Designing a minibinder for the Big-1 domain of YeeJ

How does a small helical protein grip a surface made largely of short and polar side chains? That is the problem on the Big-1 domain of YeeJ, an inverse autotransporter adhesin from Escherichia coli O157:H7. The site spans strands and loops, where threonines and aspartates sit alongside a methionine and a proline.

The target sequence is: ALTLSVPSGDITVTNTAPLHMTATLQDKNGNPLKDKEITFSVPNDVASRFSISNSGKGMTDSNGTAIASLTGTLAGTHMITARLANSNVSDTQPMTFV

The starting binder, 73 residues long, is: NSNLSFSQMFNLVWRLLKKEGDIAKAMRMLELRQKIEALRKAGPGAKDETGKTAAELRKELEKIMREELAKAQ

A model of the two together, with the target as the first chain:
Amino acid sequence: ALTLSVPSGDITVTNTAPLHMTATLQDKNGNPLKDKEITFSVPNDVASRFSISNSGKGMTDSNGTAIASLTGTLAGTHMITARLANSNVSDTQPMTFV
Amino acid sequence: NSNLSFSQMFNLVWRLLKKEGDIAKAMRMLELRQKIEALRKAGPGAKDETGKTAAELRKELEKIMREELAKAQ
Repeated sequence: ALTLSVPSGDITVTNTAPLHMTATLQDKNGNPLKDKEITFSVPNDVASRFSISNSGKGMTDSNGTAIASLTGTLAGTHMITARLANSNVSDTQPMTFV
Repeated sequence: NSNLSFSQMFNLVWRLLKKEGDIAKAMRMLELRQKIEALRKAGPGAKDETGKTAAELRKELEKIMREELAKAQ
């Protein structure tokens, strides 16, 4: 299973600091899966307003965790997606800019 | 959970519904929230196609979220 974690709560639209995200990948028994590529993305219709570190890519470590940073801002609630590369395994979480 | 902000409550309920596999309700909550955001941007007194204001829709969404949190406890 893939679990995306993003900052909770409202983010002001004037925010300039990077917003940190993690994705944790485990097998069906809860064991971490190392050395897997995770892609992080925002919805296509808002993609020009945001930037994700390393072009949205991160590799899982020995704890099965990949990291990324999001910069940019646009008012509203946007869904963020982490996906295991070449797979339908994903998770989505909302982020709200006010 | 009684001291959660609106957005914290939304994000928590979003995760609960996804874990339970109730994607339809999760999507309805998202649509409602985005409608609230659009009405607030449109200005005071703006109403949706059914005549409801952002404040009225927010109350509806909050009720749904509180009901879902109560079921999880």

Every structure and every effect on binding here comes from computation, not experiment. Each design mutates the best binder so far, called the incumbent.

The first design combines L30->F and R33->V in helix 2 with L61->A in helix 3. Binder L30 rests on target M79, R33 forms a salt bridge with target D10 and hydrogen bonds with target T77 and T96, and L61 has no lasting target contact. Would you keep this variant or drop it? Keep it; predicted binding improves, and it becomes the incumbent. F30 covers target T77 as well as M79, while V33 only grazes T77. Binder F10 now reaches target M79, and binder S7 reaches target T96. Better packing may outweigh the lost polar bonds, but this design cannot apportion the credit.

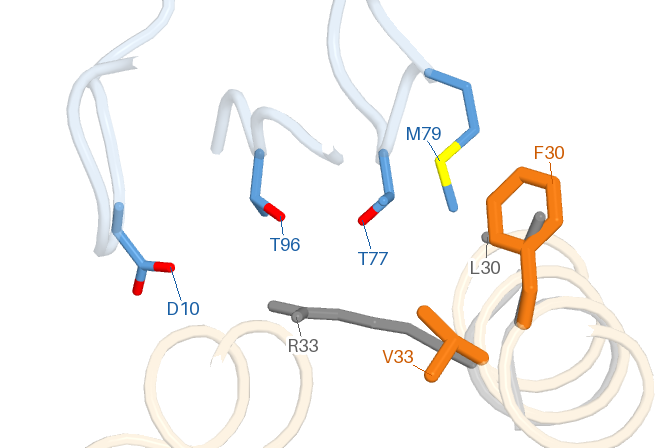
R33->V and L30->F beside target D10, T77, M79 and T96, with old side chains gray, new ones orange and target residues blue. Dashes in these pictures mark polar contacts in a single prediction; the text goes by what most predictions agree on, which may be fewer bonds.

In helix 1, binder W14 lies against target M79, Q93 and P94 and hydrogen bonds to the backbone of target T92. Is W14->Y a neutral change for binding? No, it is predicted to be very detrimental, and W14 stays. The mutant has no reliable placement on the target. Tyrosine probably cannot reproduce both the broad face of the indole and the position of its NH donor.

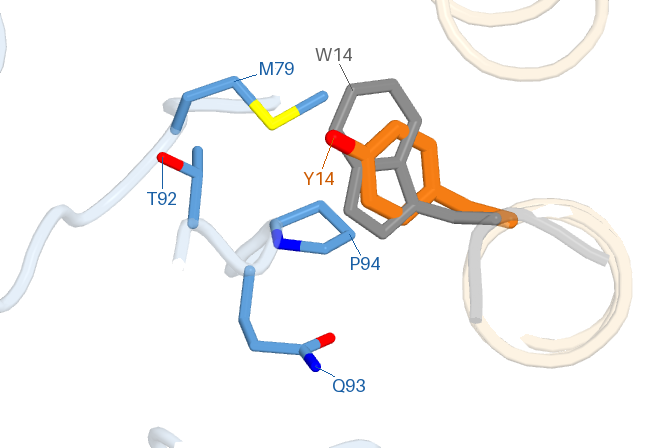
W14->Y beside target M79, T92, Q93 and P94.

Binder S7, in helix 1, hydrogen bonds to the side chain and backbone of target D10 and touches target T96. Can you order S7->Y without worrying about losing binding? No, binding is expected to drop. Tyrosine leans on target D10, T96 and V98 but gives up serine's hydrogen bonds. New ones appear elsewhere, including between binder S5 and target D10, apparently without repaying the loss.

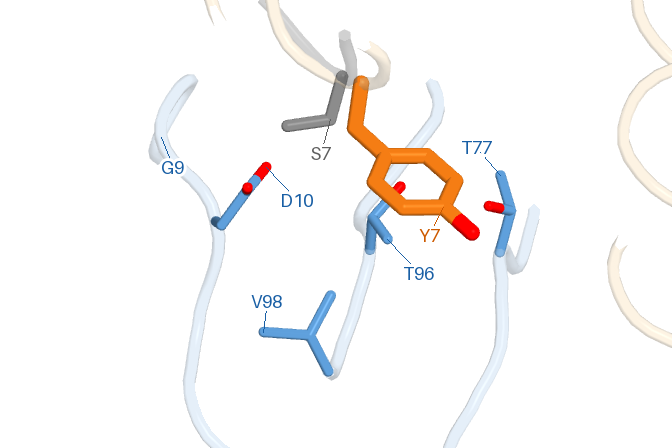
S7->Y beside target G9, D10, T77, T96 and V98.

Binder V33 only brushes target T77. True or false: relative to the incumbent, V33->Y would favor binding. False; it is predicted to disfavor binding strongly. No convincing complex emerges, perhaps because a rigid ring cannot fit where helix 2 meets the target.

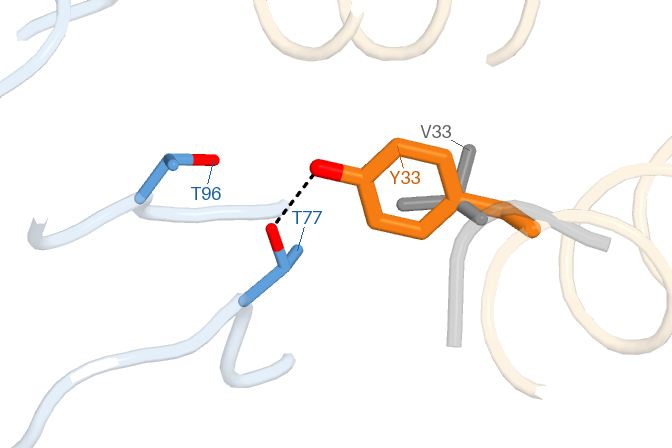
V33->Y beside target T77 and T96.

Binder E20, in helix 1, has no persistent contact with the target. Would you keep or drop E20->Q? Keep it; computed binding improves greatly, making this the incumbent. Q20 also stays clear of the target, and the only added contact is between binder N11 and target S8, which hardly explains so large a gain. Removing a negative charge might help near a site bearing aspartates.

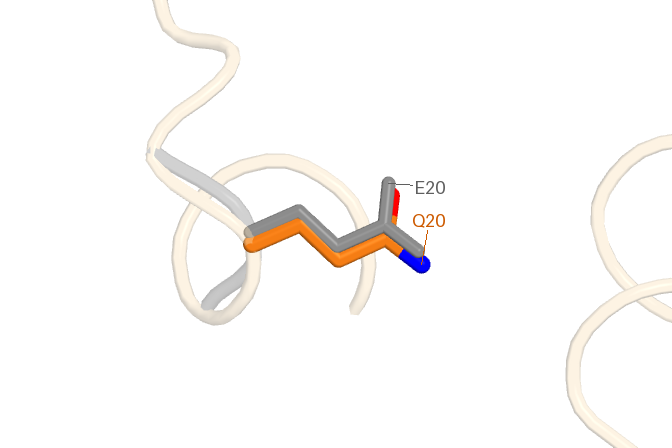
E20->Q, with no target residue near enough to draw.

Binder F30 lies across target T77 and M79. Is F30->V neutral as far as binding goes? No, modelled binding is far worse. Valine holds on to M79 but loses T77, and binder S7 and Q8 slip away from target G9. A short, branched side chain probably cannot span this patch.

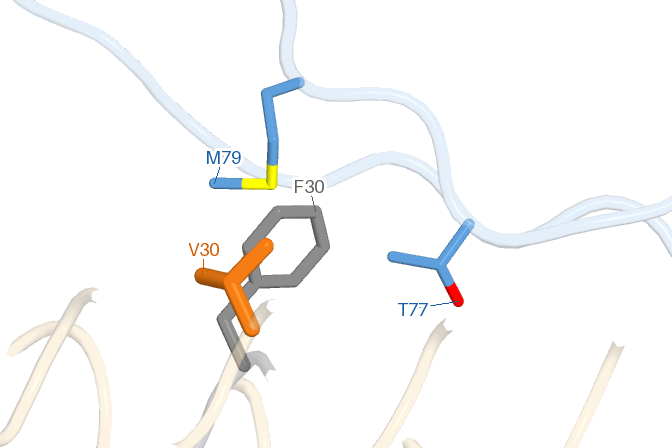
F30->V beside target T77 and M79.

F30->S replaces that same ring over target T77 and M79 with a small polar group. Could you order it without fear of losing binding? No, predicted binding falls steeply. The binder finds no dependable position, plausibly because serine offers almost no nonpolar surface to the target's methionine.

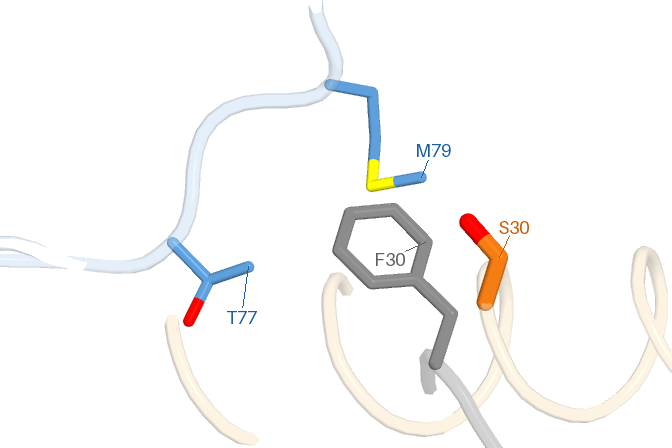
F30->S beside target T77 and M79.

From helix 1, binder F10 presses against target T77, M79 and P94. True or false: F10->M would favor binding over the incumbent. False; the prediction is much worse, and the bound arrangement becomes uncertain. Methionine is hydrophobic too, so what is missing may be the flat, rigid shape of a ring.

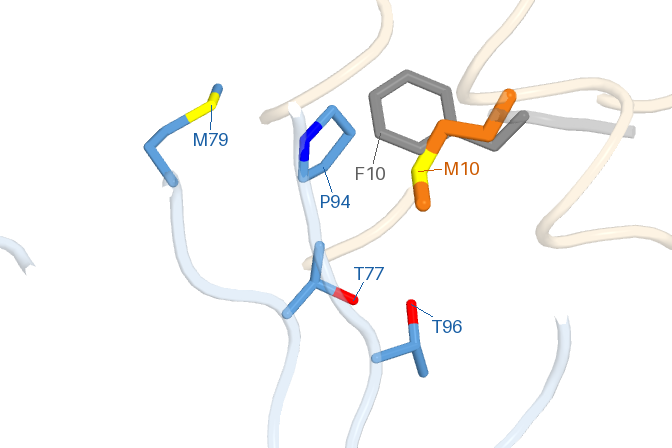
F10->M beside target T77, M79, P94 and T96.

Next along helix 1, binder N11 rests against target S8. Would you keep the N11->S variant or drop it? Keep it; predicted binding improves, and it takes over as incumbent. Serine only skims target S8 and P94, while binder R15 gains a hydrogen bond to the backbone of target L4. A smaller residue may let the helix settle more comfortably.

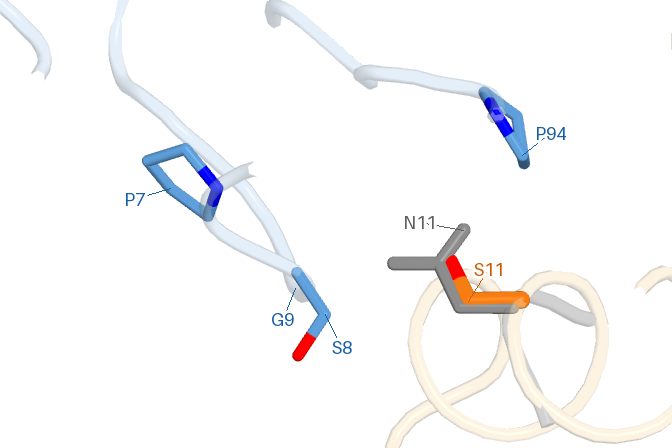
N11->S beside target P7, S8, G9 and P94.

Binder E37, in helix 2, sits against target G76 and T77 and hydrogen bonds to that threonine's backbone and side chain. Is E37->S a neutral change? No, it is computed to be highly detrimental. Serine scarcely reaches target G76, and the bonds to T77 disappear. It seems too short for the job, and new contacts from binder S7 and Q8 to target S8 do not compensate.

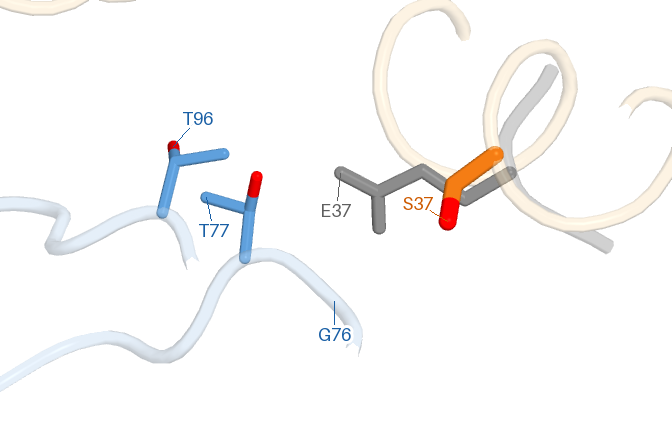
E37->S beside target G76, T77 and T96.

Binder S11 makes only glancing contact with target S8 and P94. Can you order S11->L and count on retaining binding? No, a large drop is predicted. Leucine does pack against both residues, and some contacts form elsewhere, but binder S7 loses target G9 and the D10 backbone, and binder W14 loses target Q93. The added bulk probably shifts helix 1 at its neighbors' expense.

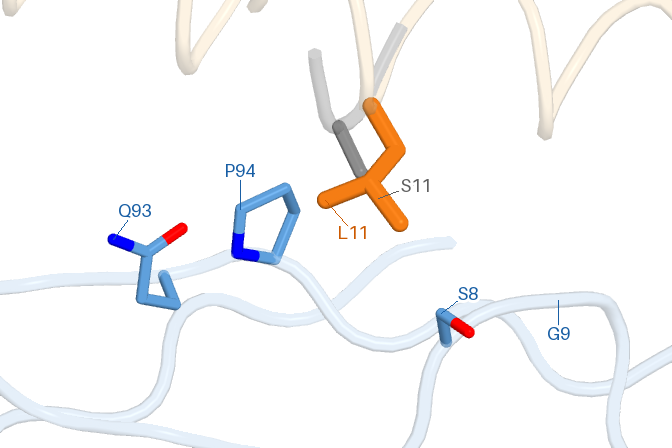
S11->L beside target S8, G9, Q93 and P94.

Return to binder F10, which touches target T77, M79 and P94. True or false: F10->H would favor binding. False; predicted binding is about the same, and the incumbent keeps F10. Histidine retains only P94, while binder S11 gains hydrogen bonding to target Q93 and binder Q8 meets target S8. Set beside the methionine result, this suggests that a flat ring matters more here than hydrophobicity, though the new contacts may also help.

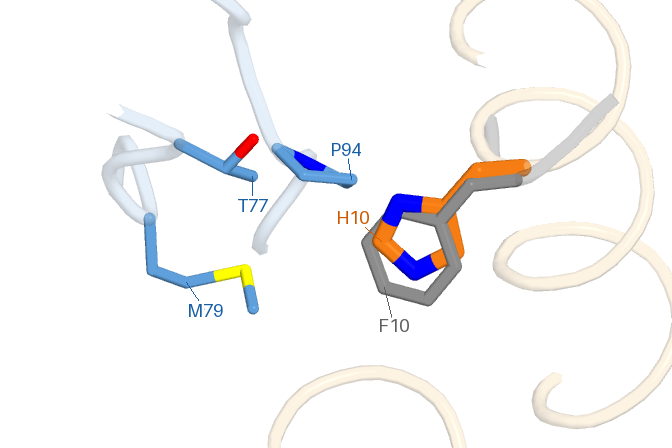
F10->H beside target T77, M79 and P94.

F30->L restores the starting residue where the binder's phenylalanine covers target T77 and M79. Keep it or drop it? Drop it; computed binding suffers badly. Leucine reaches only M79, binder F10 loses that same methionine, and binder R15 lets go of target L4. This reversal isolates a mutation from the first design and shows that F30 matters in the incumbent, probably by spanning both target residues.

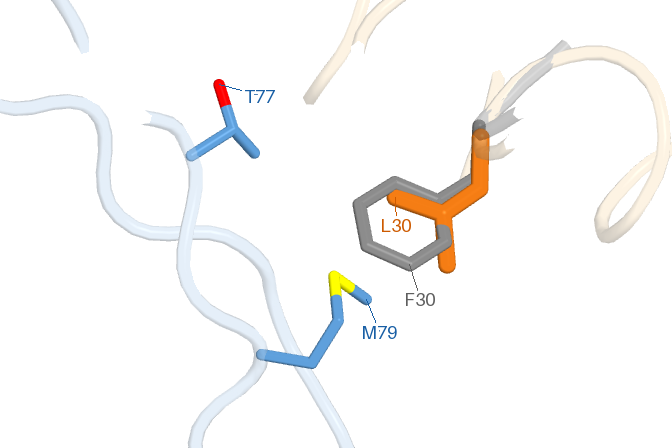
F30->L beside target T77 and M79.

Binder V33 still has just a light touch on target T77. Is V33->H neutral for binding? No, it is predicted to do great harm, leaving no trustworthy bound arrangement. Histidine thus behaves like tyrosine. Since the starting design accommodates a long, flexible arginine here, ring shape is a likelier obstacle than size alone.

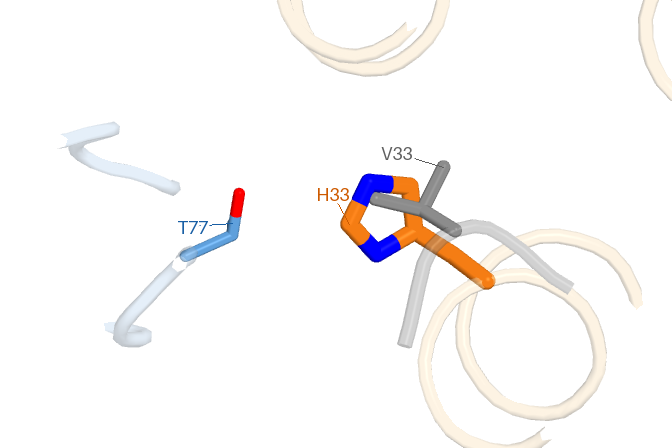
V33->H beside target T77.

Now combine S11->M, W14->Y and F30->W. Binder S11 skims target S8 and P94, W14 contacts target M79, Q93, P94 and the T92 backbone, and F30 covers target T77 and M79. Can you order this design without worrying about binding? No, binding is expected to fall sharply, and no clear docking emerges. W14->Y was damaging alone and could be enough, but the other mutations cannot be judged separately.

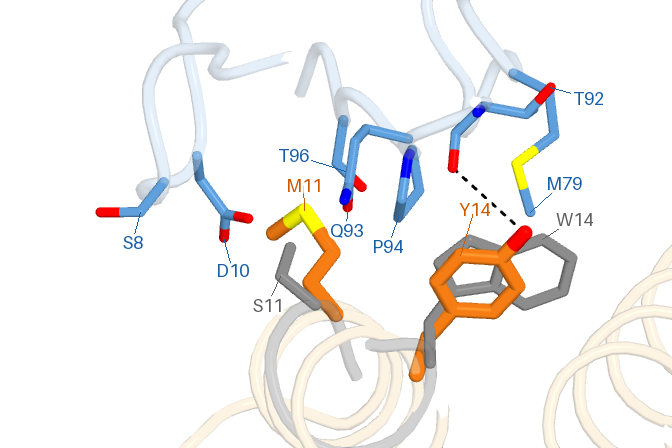
W14->Y and S11->M beside target S8, D10, M79, T92, Q93, P94 and T96.

Another design makes S7->N, S11->L and K18->L, all in helix 1. Binder S7 bonds to target D10 and touches target G9 and T96, and S11 grazes target S8 and P94. Binder K18 forms a salt bridge with target D91 and bonds to the backbone of target T92. True or false: this combination would favor binding. False; it is predicted to disfavor it heavily, and the binder's placement is unreliable. Losing polar anchors may contribute, but S11->L is already costly alone.

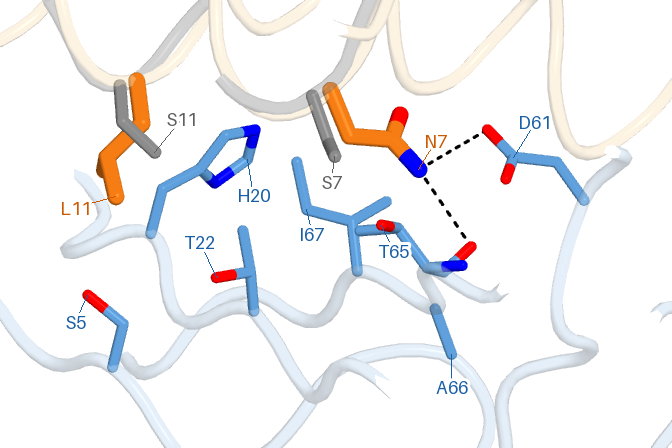
S7->N and S11->L, with the old binder laid onto the new pose, near target S5, H20, T22, D61, T65, A66 and I67.

S7->T adds a methyl group to the binder serine that touches target G9 and T96 and bonds to the side chain and backbone of target D10. Would you keep it or drop it? Drop it, narrowly; predicted binding is slightly worse. Threonine preserves these contacts except the backbone bond, while binder F10 loses target T77 and binder R15 loses target L4. The hydroxyl probably does most of its old job, with the methyl nudging the fit.

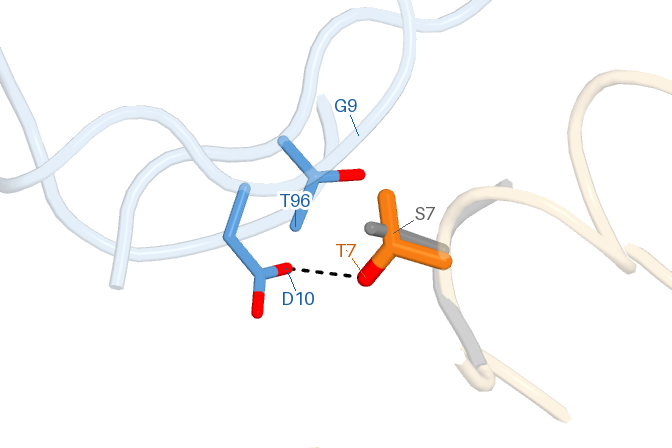
S7->T beside target G9, D10 and T96.

The best design overall carries L30->F, R33->V, L61->A, E20->Q and N11->S. Its predicted binding is far better than the starting binder's, and its interface is modelled with confidence.

Its sequence is: NSNLSFSQMFSLVWRLLKKQGDIAKAMRMFELVQKIEALRKAGPGAKDETGKTAAELRKEAEKIMREELAKAQ

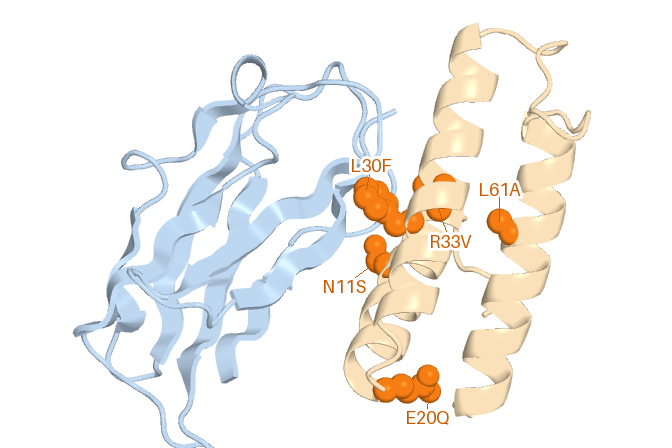
The whole final complex, with the target pale blue, the binder pale orange and side chains that differ from the start as orange spheres.

What, then, does this target want? The predictions favor a cluster of binder rings over target T77, M79 and P94: tryptophan at 14, phenylalanine at 30, and phenylalanine or histidine at 10. Around it they favor polar groups of suitable reach, with serine at 7 for target D10 and glutamate at 37 for target T77. Binder K18 pairs with target D91 and binder R15 bonds to the backbone of target L4, though neither is tested alone. Small residues suit binder positions 11 and 33, and glutamine beats glutamate at 20 without touching the target. The predictions argue against rings at 33, bulk at 7 or 11, methionine at 10, and smaller side chains at 14, 30 or 37.